A minibinder against a Bradyrhizobium PaaI family thioesterase

The target was a PaaI family thioesterase from Bradyrhizobium, possibly a single domain of the protein. The site ran across its β-strands and adjoining loops.

Target sequence: MPRPGFARWLRLPADLTVVTRGLDTRFHKPASVGPIIARARVVERTERDMVVHAELVDAEGIIVADATARLRILAKR

Starting 80-residue binder: EPVRIKASPEGAILLAMNYVVIDGNPEEEGPQINPPGYPNAVYEVIFPRKPSKETLERLYEGVKNVDKDLAEKIKKLIEQ

In silico complex, binder last:
């Protein structure tokens, strides 16, 4: 089994920005009391677009929500 | 001191996802989100310290077309 590519998040260069084109969110269960951690990974990136998936995870390690965002990469003015 | 931004559940997700793309590091998780102690009308996104003005400006641009209320809260942090 090939090792999945280790996606390295490089900080977006200062001359670039992103704008959100769409966000799809799914809530799995009501949020419990306590901190929730957001984890995000780039699922796909092209020259001009990025698809990012995020999970919100509670203190017990249970995913309470997940989301997929479609971002457009633009030159910063 | 930590910076806290109140947002809807969708707004909190949006902010966290934009932050990870802009200023994230592959070995870091996104900002911490505190839900309320009652049904989830308002979440609180917590940054351990205030993000830089540059990061806040990029967050503003990233969310303004989707969540204007959140964008205004970010703008206030930039201006303060």
């Amino acid at each position: 089994m090939p090792r999945p590519g280790f996606a390295r998040w490089l900080r977006l260069p200062a001359d670039l920005t992103v704008v959100t084109r769409g966000l799809d969110t799914r809530f799995h269960k009501p949020a419990s009391v306590g901190p929730i951690i957001a984890r995000a990974r780039v699922v796909e990136r092209t020259e001009r677009d990025m698809v990012v998936h995020a999970e919100l995870v509670d203190a017990e390690g249970i995913i309470v929500a997940d989301a997929t965002a479609r971002l457009r990469i633009l030159a910063k003015r | 001191e930590p910076v806290r931004i109140k947002a809807s559940p969708e707004g909190a997700i949006l902010l966290a996802m934009n932050y990870v793309v802009i200023d994230g590091n592959p070995e870091e998780e996104g900002p911490q989100i505190n839900p309320p102690g009652y049904p989830n009308a308002v979440y609180e996104v917590i940054f351990p310290r205030k993000p830089s003005k540059e990061t806040l400006e990029r967050l503003y641009e990233g969310v303004k077309n989707v969540d204007k209320d959140l964008a205004e809260k970010i703008k206030k942090l930039i201006e303060q």

The structures were modeled rather than measured, so every effect on binding is a prediction. Each mutant was made from, and compared with, the working design, the best one up to that point.

The first mutant was Ile13→Leu + Met17→Leu + Asn40→Met. In the binder's first helix, Ile13 touched target Thr25, Phe27 and Leu56, while Met17 spanned target Val52 to Ala54 and Ala67 to Ala69. Predicted affinity was essentially unchanged, and the working design stood. Leu13 traded Phe27 for target Ala54 and Ala67, Leu17 covered less surface, and loop position 40 still had no steady partner.

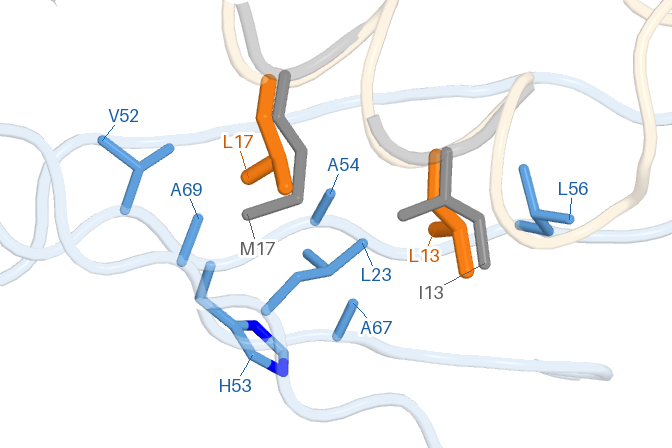
Met17→Leu and Ile13→Leu near target Val52, Ala54 and Leu56, with old side chains gray, new ones orange and target residues blue. Here and below, any dashes link polar atoms that lie close in one sampled model; a bond that most other predictions lack is treated as absent in the text.

Asn18→Leu replaced a first-helix residue that hydrogen-bonded to target Thr20. The predicted gain was large, and the mutation was kept. Leu18 lay against target Leu71, suggesting that this spot suited a hydrocarbon better than an amide, which is costly to strip of water.

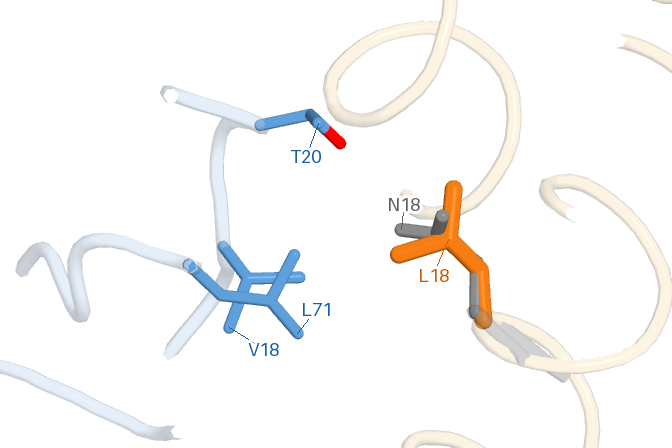
Asn18→Leu with target Val18, Thr20 and Leu71.

In Ile22→Val + Glu29→Arg, the isoleucine had grazed target Arg11, Leu12 and Val18, and the loop glutamate had rested on target Ile37. Predicted binding hardly moved, so neither was retained. Val22 remained peripheral and Arg29 still met Ile37, a contact apparently indifferent to charge.

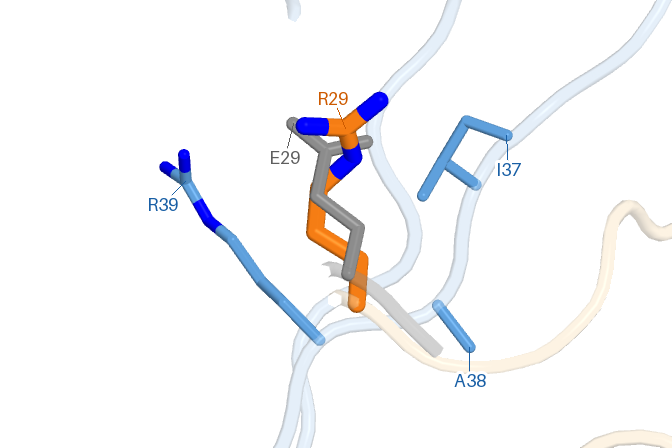
Glu29→Arg beside target Ile37, Ala38 and Arg39.

Pro9→Gly removed a first-helix ring that sat against target Phe27. The prediction stayed level, and proline remained. Glycine only brushed Phe27, so the ring's contact probably contributed little.

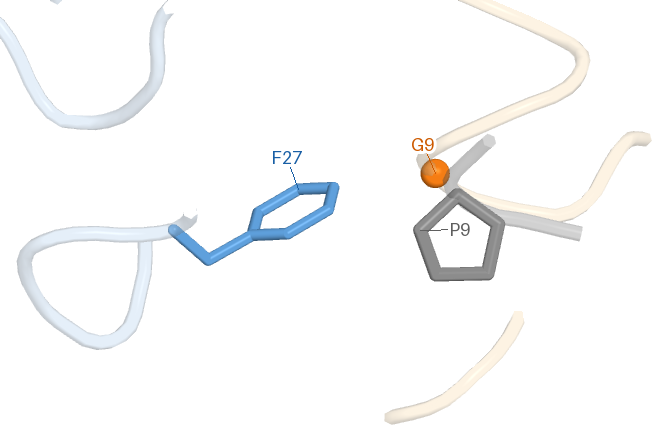
Pro9→Gly opposite target Phe27.

Ile13→Met + Glu61→Val changed a contact with target Phe27 and Leu56, along with a second-helix residue skimming target Thr17 to Val19. With predicted affinity about the same, the pair was set aside. Met13 reached further, to target Thr25 and Ala65 through Ala67, but binder Met17 lost contacts, perhaps cancelling any benefit. Val61 stayed marginal.

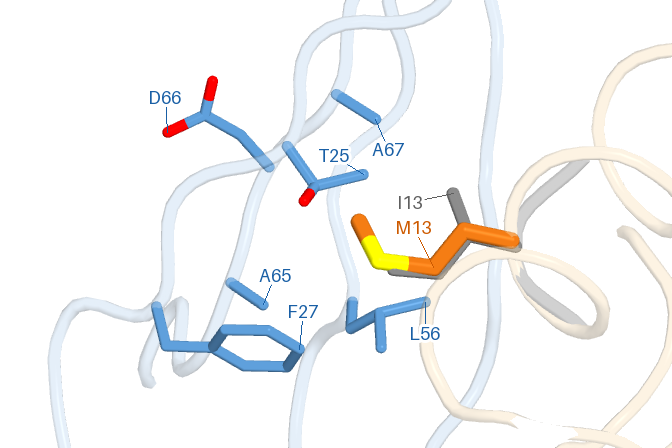
Ile13→Met among target Thr25, Phe27, Leu56 and Ala67.

Asn25→Glu put a charge on a loop residue in glancing contact with target Trp9. No appreciable change in binding was predicted, and it was not adopted. Glu25 formed a salt bridge with target Arg11, though such pairs often only repay the cost of shedding water.

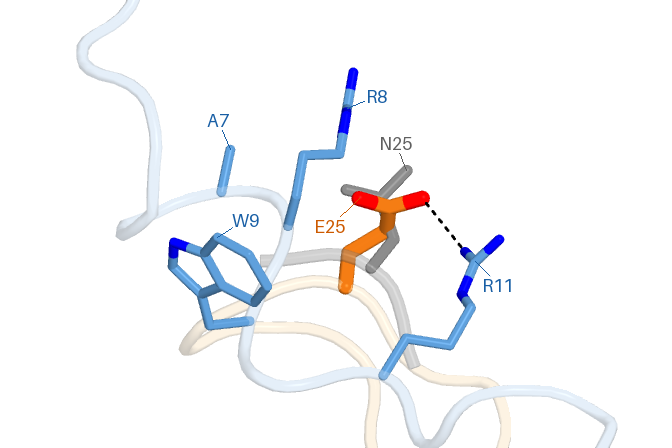
Asn25→Glu near target Trp9 and Arg11.

Pro31→Val + Pro35→Ala altered the binder's second strand, where Pro31 lay loosely along target Ile36 to Ala38 and Pro35 touched target Ala31 and Ile36. This was predicted to improve binding and became the working design. Val31 took over binder Gly30's backbone hydrogen bond to target Ala38, and Ala35 made one to target Gly34. Proline lacks an amide hydrogen, so the replacements plausibly helped the strands pair, though neither was tested alone.

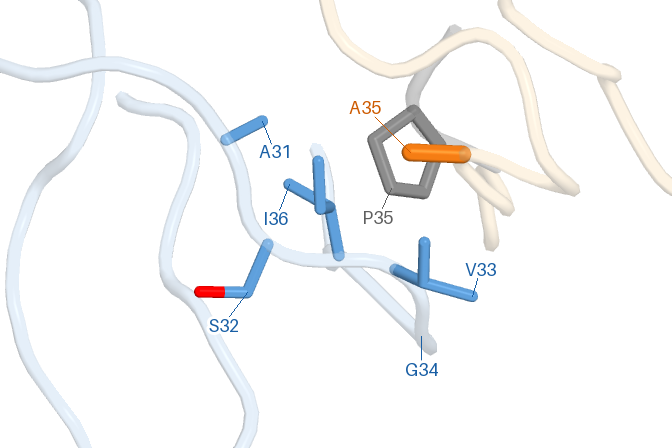
Pro35→Ala alongside target Ala31, Gly34 and Ile36.

Glu10→Trp enlarged a first-helix residue lying on target Thr25 and Phe27. Predicted affinity was lower, and glutamate stayed. The indole found no new partners, while binder Leu14 lost target Leu23, possibly because the added bulk nudged the helix.

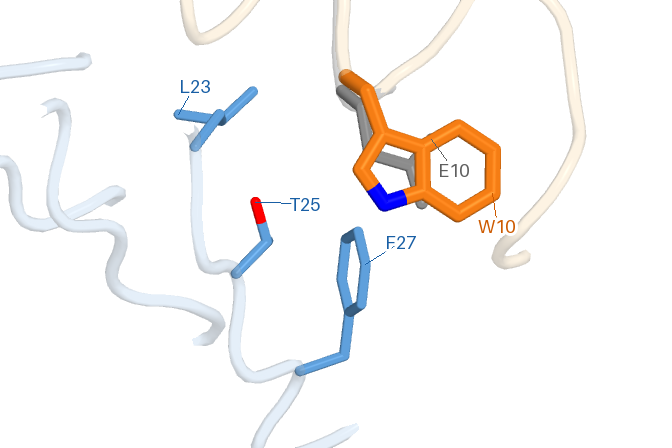
Glu10→Trp with target Leu23, Thr25 and Phe27.

Next came Glu10→Ser + Glu29→Asn + Gly62→Tyr. Glu10 touched target Thr25 and Phe27, Glu29 now formed a salt bridge with target Arg39, and the Gly62 backbone, in the second helix, hydrogen-bonded to target Thr20. The mutant was far less likely to bind, by the model, and was dropped. It could not be placed reliably on the target, leaving no contacts to interpret. Crowding by tyrosine near Thr20 was one possibility.

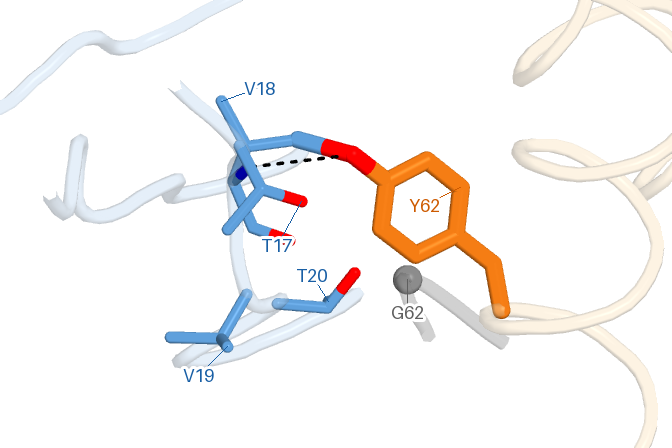
Gly62→Tyr by target Thr17 through Thr20.

Before Ile13→Leu + Asp23→Glu + Asn34→Tyr, Ile13 met target Phe27 and Leu56, Asp23 had no stable partner, and strand residue Asn34 grazed target Gly34 and Pro35. The combination was expected to enhance affinity and was carried forward. Leu13 touched target Leu56 and Ala67, the longer Glu23 formed a salt bridge with target Arg11, and Tyr34 covered target Val33 to Pro35. Leu13 had appeared in a neutral mutant earlier, hinting that the others mattered, but none was isolated.

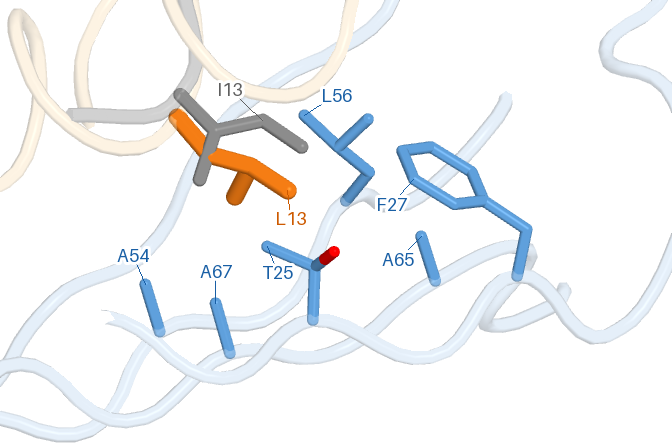
Ile13→Leu amid target Phe27, Leu56 and Ala67.

Val21→Ala + Gly30→Leu followed. Val21, in the first helix, touched target Met50 and Val52 and made backbone hydrogen bonds to target Trp9 and Leu12, while loop residue Gly30 skirted target Ile37 and Ala38. A predicted loss ruled the pair out. Ala21 kept only Met50, Leu30 found no lasting contact, and binder Val31 lost its bond to Ala38. Either poorer helix packing or disturbed strand pairing could have been responsible.

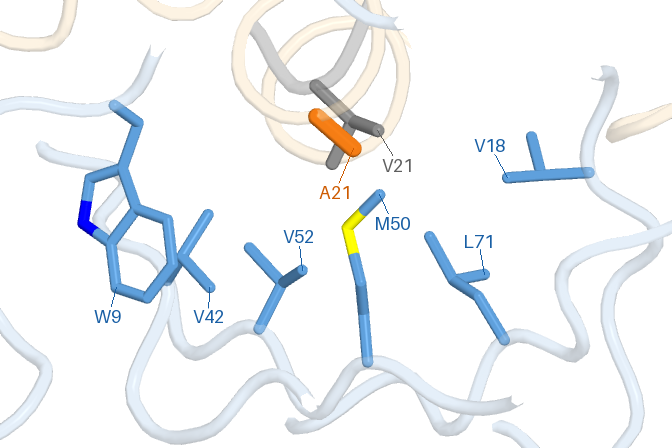
Val21→Ala facing target Trp9, Met50 and Val52.

In Met17→Ala + Asn25→Lys + Glu54→Asp, the methionine had spread over target Ala40, Val52, Ala54, Ala67 and Ala69. Asn25 had brushed target Trp9, and second-helix Glu54 had paired with target Lys76. Predicted affinity was higher, and all three were kept. Ala17 touched only Val52, but binder Leu13 gained target Ala54, Glu55 and Ala65, while Lys25 and Asp54 preserved the old contacts. A smaller residue 17 may have let the helix settle closer, although the credit belonged to the set.

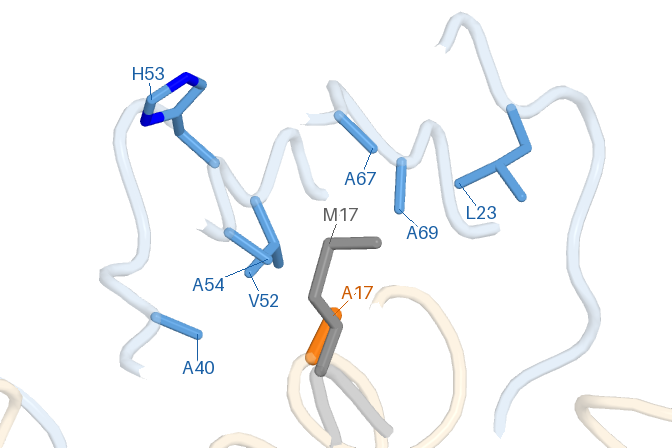
Met17→Ala over target Val52, Ala54, Ala67 and Ala69.

Glu10→Arg reversed the charge beside target Thr25 and Phe27. It was predicted to impair binding and was discarded. Arg10 left Phe27 and hydrogen-bonded to the backbone of target Leu23, while binder Tyr34 lost target Val33 and Pro35. As with tryptophan, a larger side chain may have unsettled other contacts.

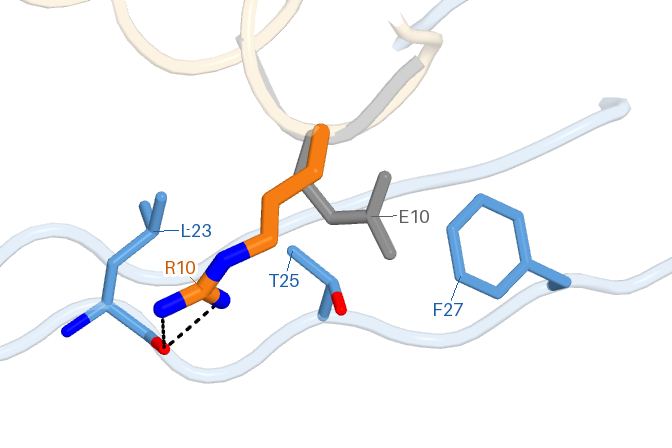
Glu10→Arg near target Leu23, Thr25 and Phe27.

Ile33→Phe + Tyr43→Met + Val66→Ser involved two strands and a loop. Ile33 paired with the backbone of target Ile36 and touched target Ala38, Tyr43 met target Ile36 and Leu56, and Val66 rested on target Thr20. The predicted loss was large, so the working design stood. Phe33 and Met43 both lost Ile36, Ser66 scarcely reached Thr20, and binder Val31 lost its backbone bond. Frayed strand pairing was a plausible contributor.

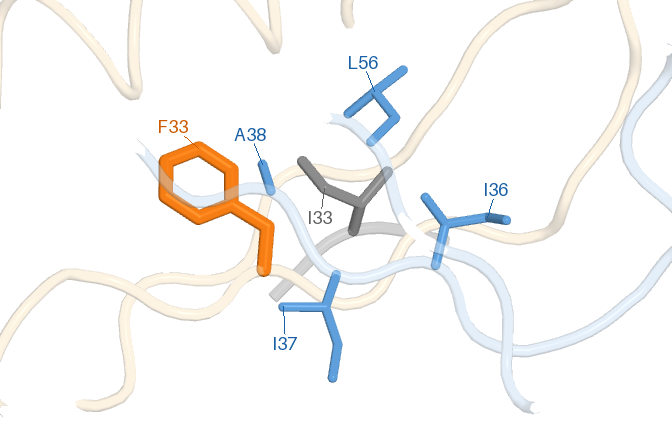
Ile33→Phe against target Ile36, Ala38 and Leu56.

Ala16→Gly + Val20→Ala trimmed the first helix. Ala16 had lightly touched target Ala38 and Ala40, while Val20 had leaned on Ala40 and bonded through its backbone to target Trp9. The pair was expected to reduce affinity and was not kept. Ala20 only grazed Ala40, and both it and binder Val21 lost their bonds to Trp9. Thinner packing and glycine's flexibility may both have counted.

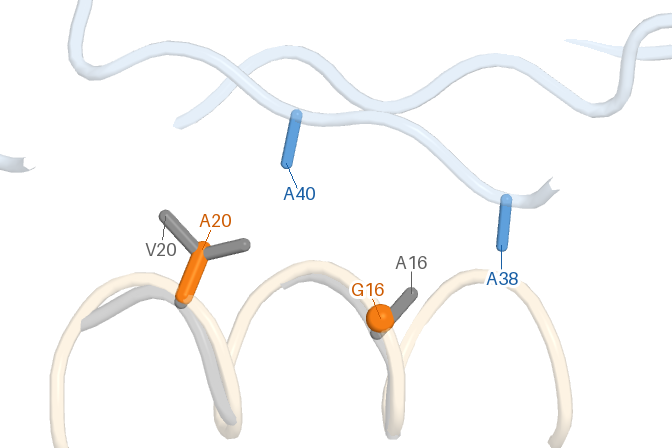
Val20→Ala and Ala16→Gly with target Ala38 and Ala40.

In Leu13→Ile + Ile33→Phe + Asp54→Ser, the leucine had covered target Ala54 to Leu56 and Ala65 to Ala67, Ile33 had engaged target Ile36 and Ala38, and Asp54 had paired with target Lys76. Predicted affinity was far lower, and the mutant was dropped. Ile13 lost Ala65, and Ser54 made only a hydrogen bond to Lys76, although binder Glu57 took up the salt bridge. Phe33 kept its backbone bond and added target Leu56, so the contacts did not explain so large a loss.

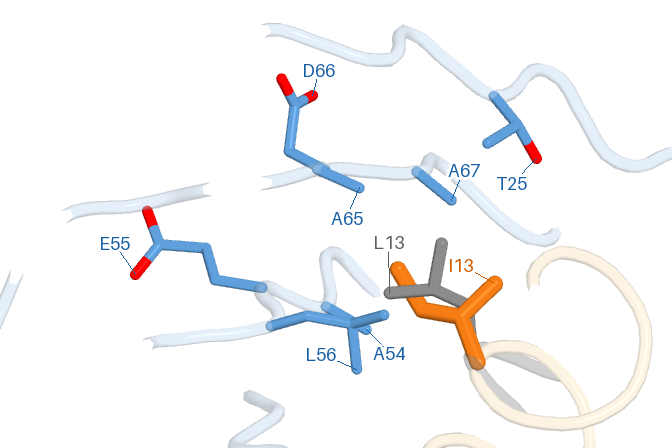
Leu13→Ile among target Ala54, Leu56, Ala65 and Ala67.

The best design overall was the twelfth mutant, with predicted affinity far above that of the start. It carried Ile13→Leu + Met17→Ala + Asn18→Leu + Asp23→Glu + Asn25→Lys + Pro31→Val + Asn34→Tyr + Pro35→Ala + Glu54→Asp.

Final sequence: EPVRIKASPEGALLLAALYVVIEGKPEEEGVQIYAPGYPNAVYEVIFPRKPSKDTLERLYEGVKNVDKDLAEKIKKLIEQ

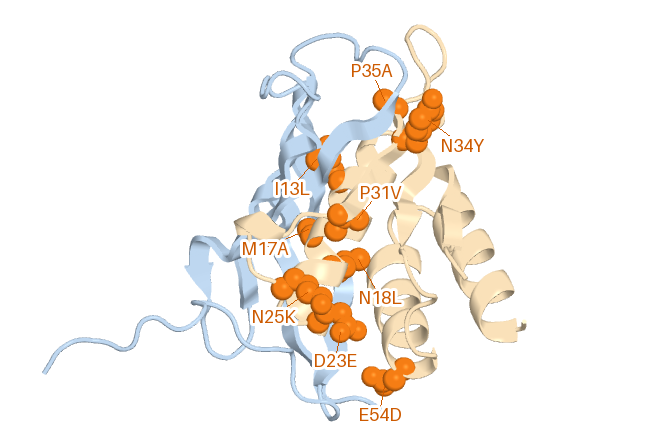
The final complex, with the target pale blue, the binder pale orange and side chains that differ from the start as orange spheres.

For this target, the predictions favored a hydrophobic helix laid across the strands. The clearest single gain came from binder Leu18 against target Leu71. Evidence from combined mutations supported leucine at binder position 13, a small residue at 17, and valines at 20 and 21. The predictions also favored a strand paired with target Gly34, Ile36 and Ala38, without proline at binder positions 31 and 35, and with isoleucine at 33 and tyrosine at 34. Acidic residues at 23 and 54 complemented target Arg11 and Lys76, though adding a salt bridge was not always enough. The model disfavored tryptophan or arginine at binder position 10, along with combinations that shrank 20 or 21, put phenylalanine at 33, or replaced Gly62 with tyrosine.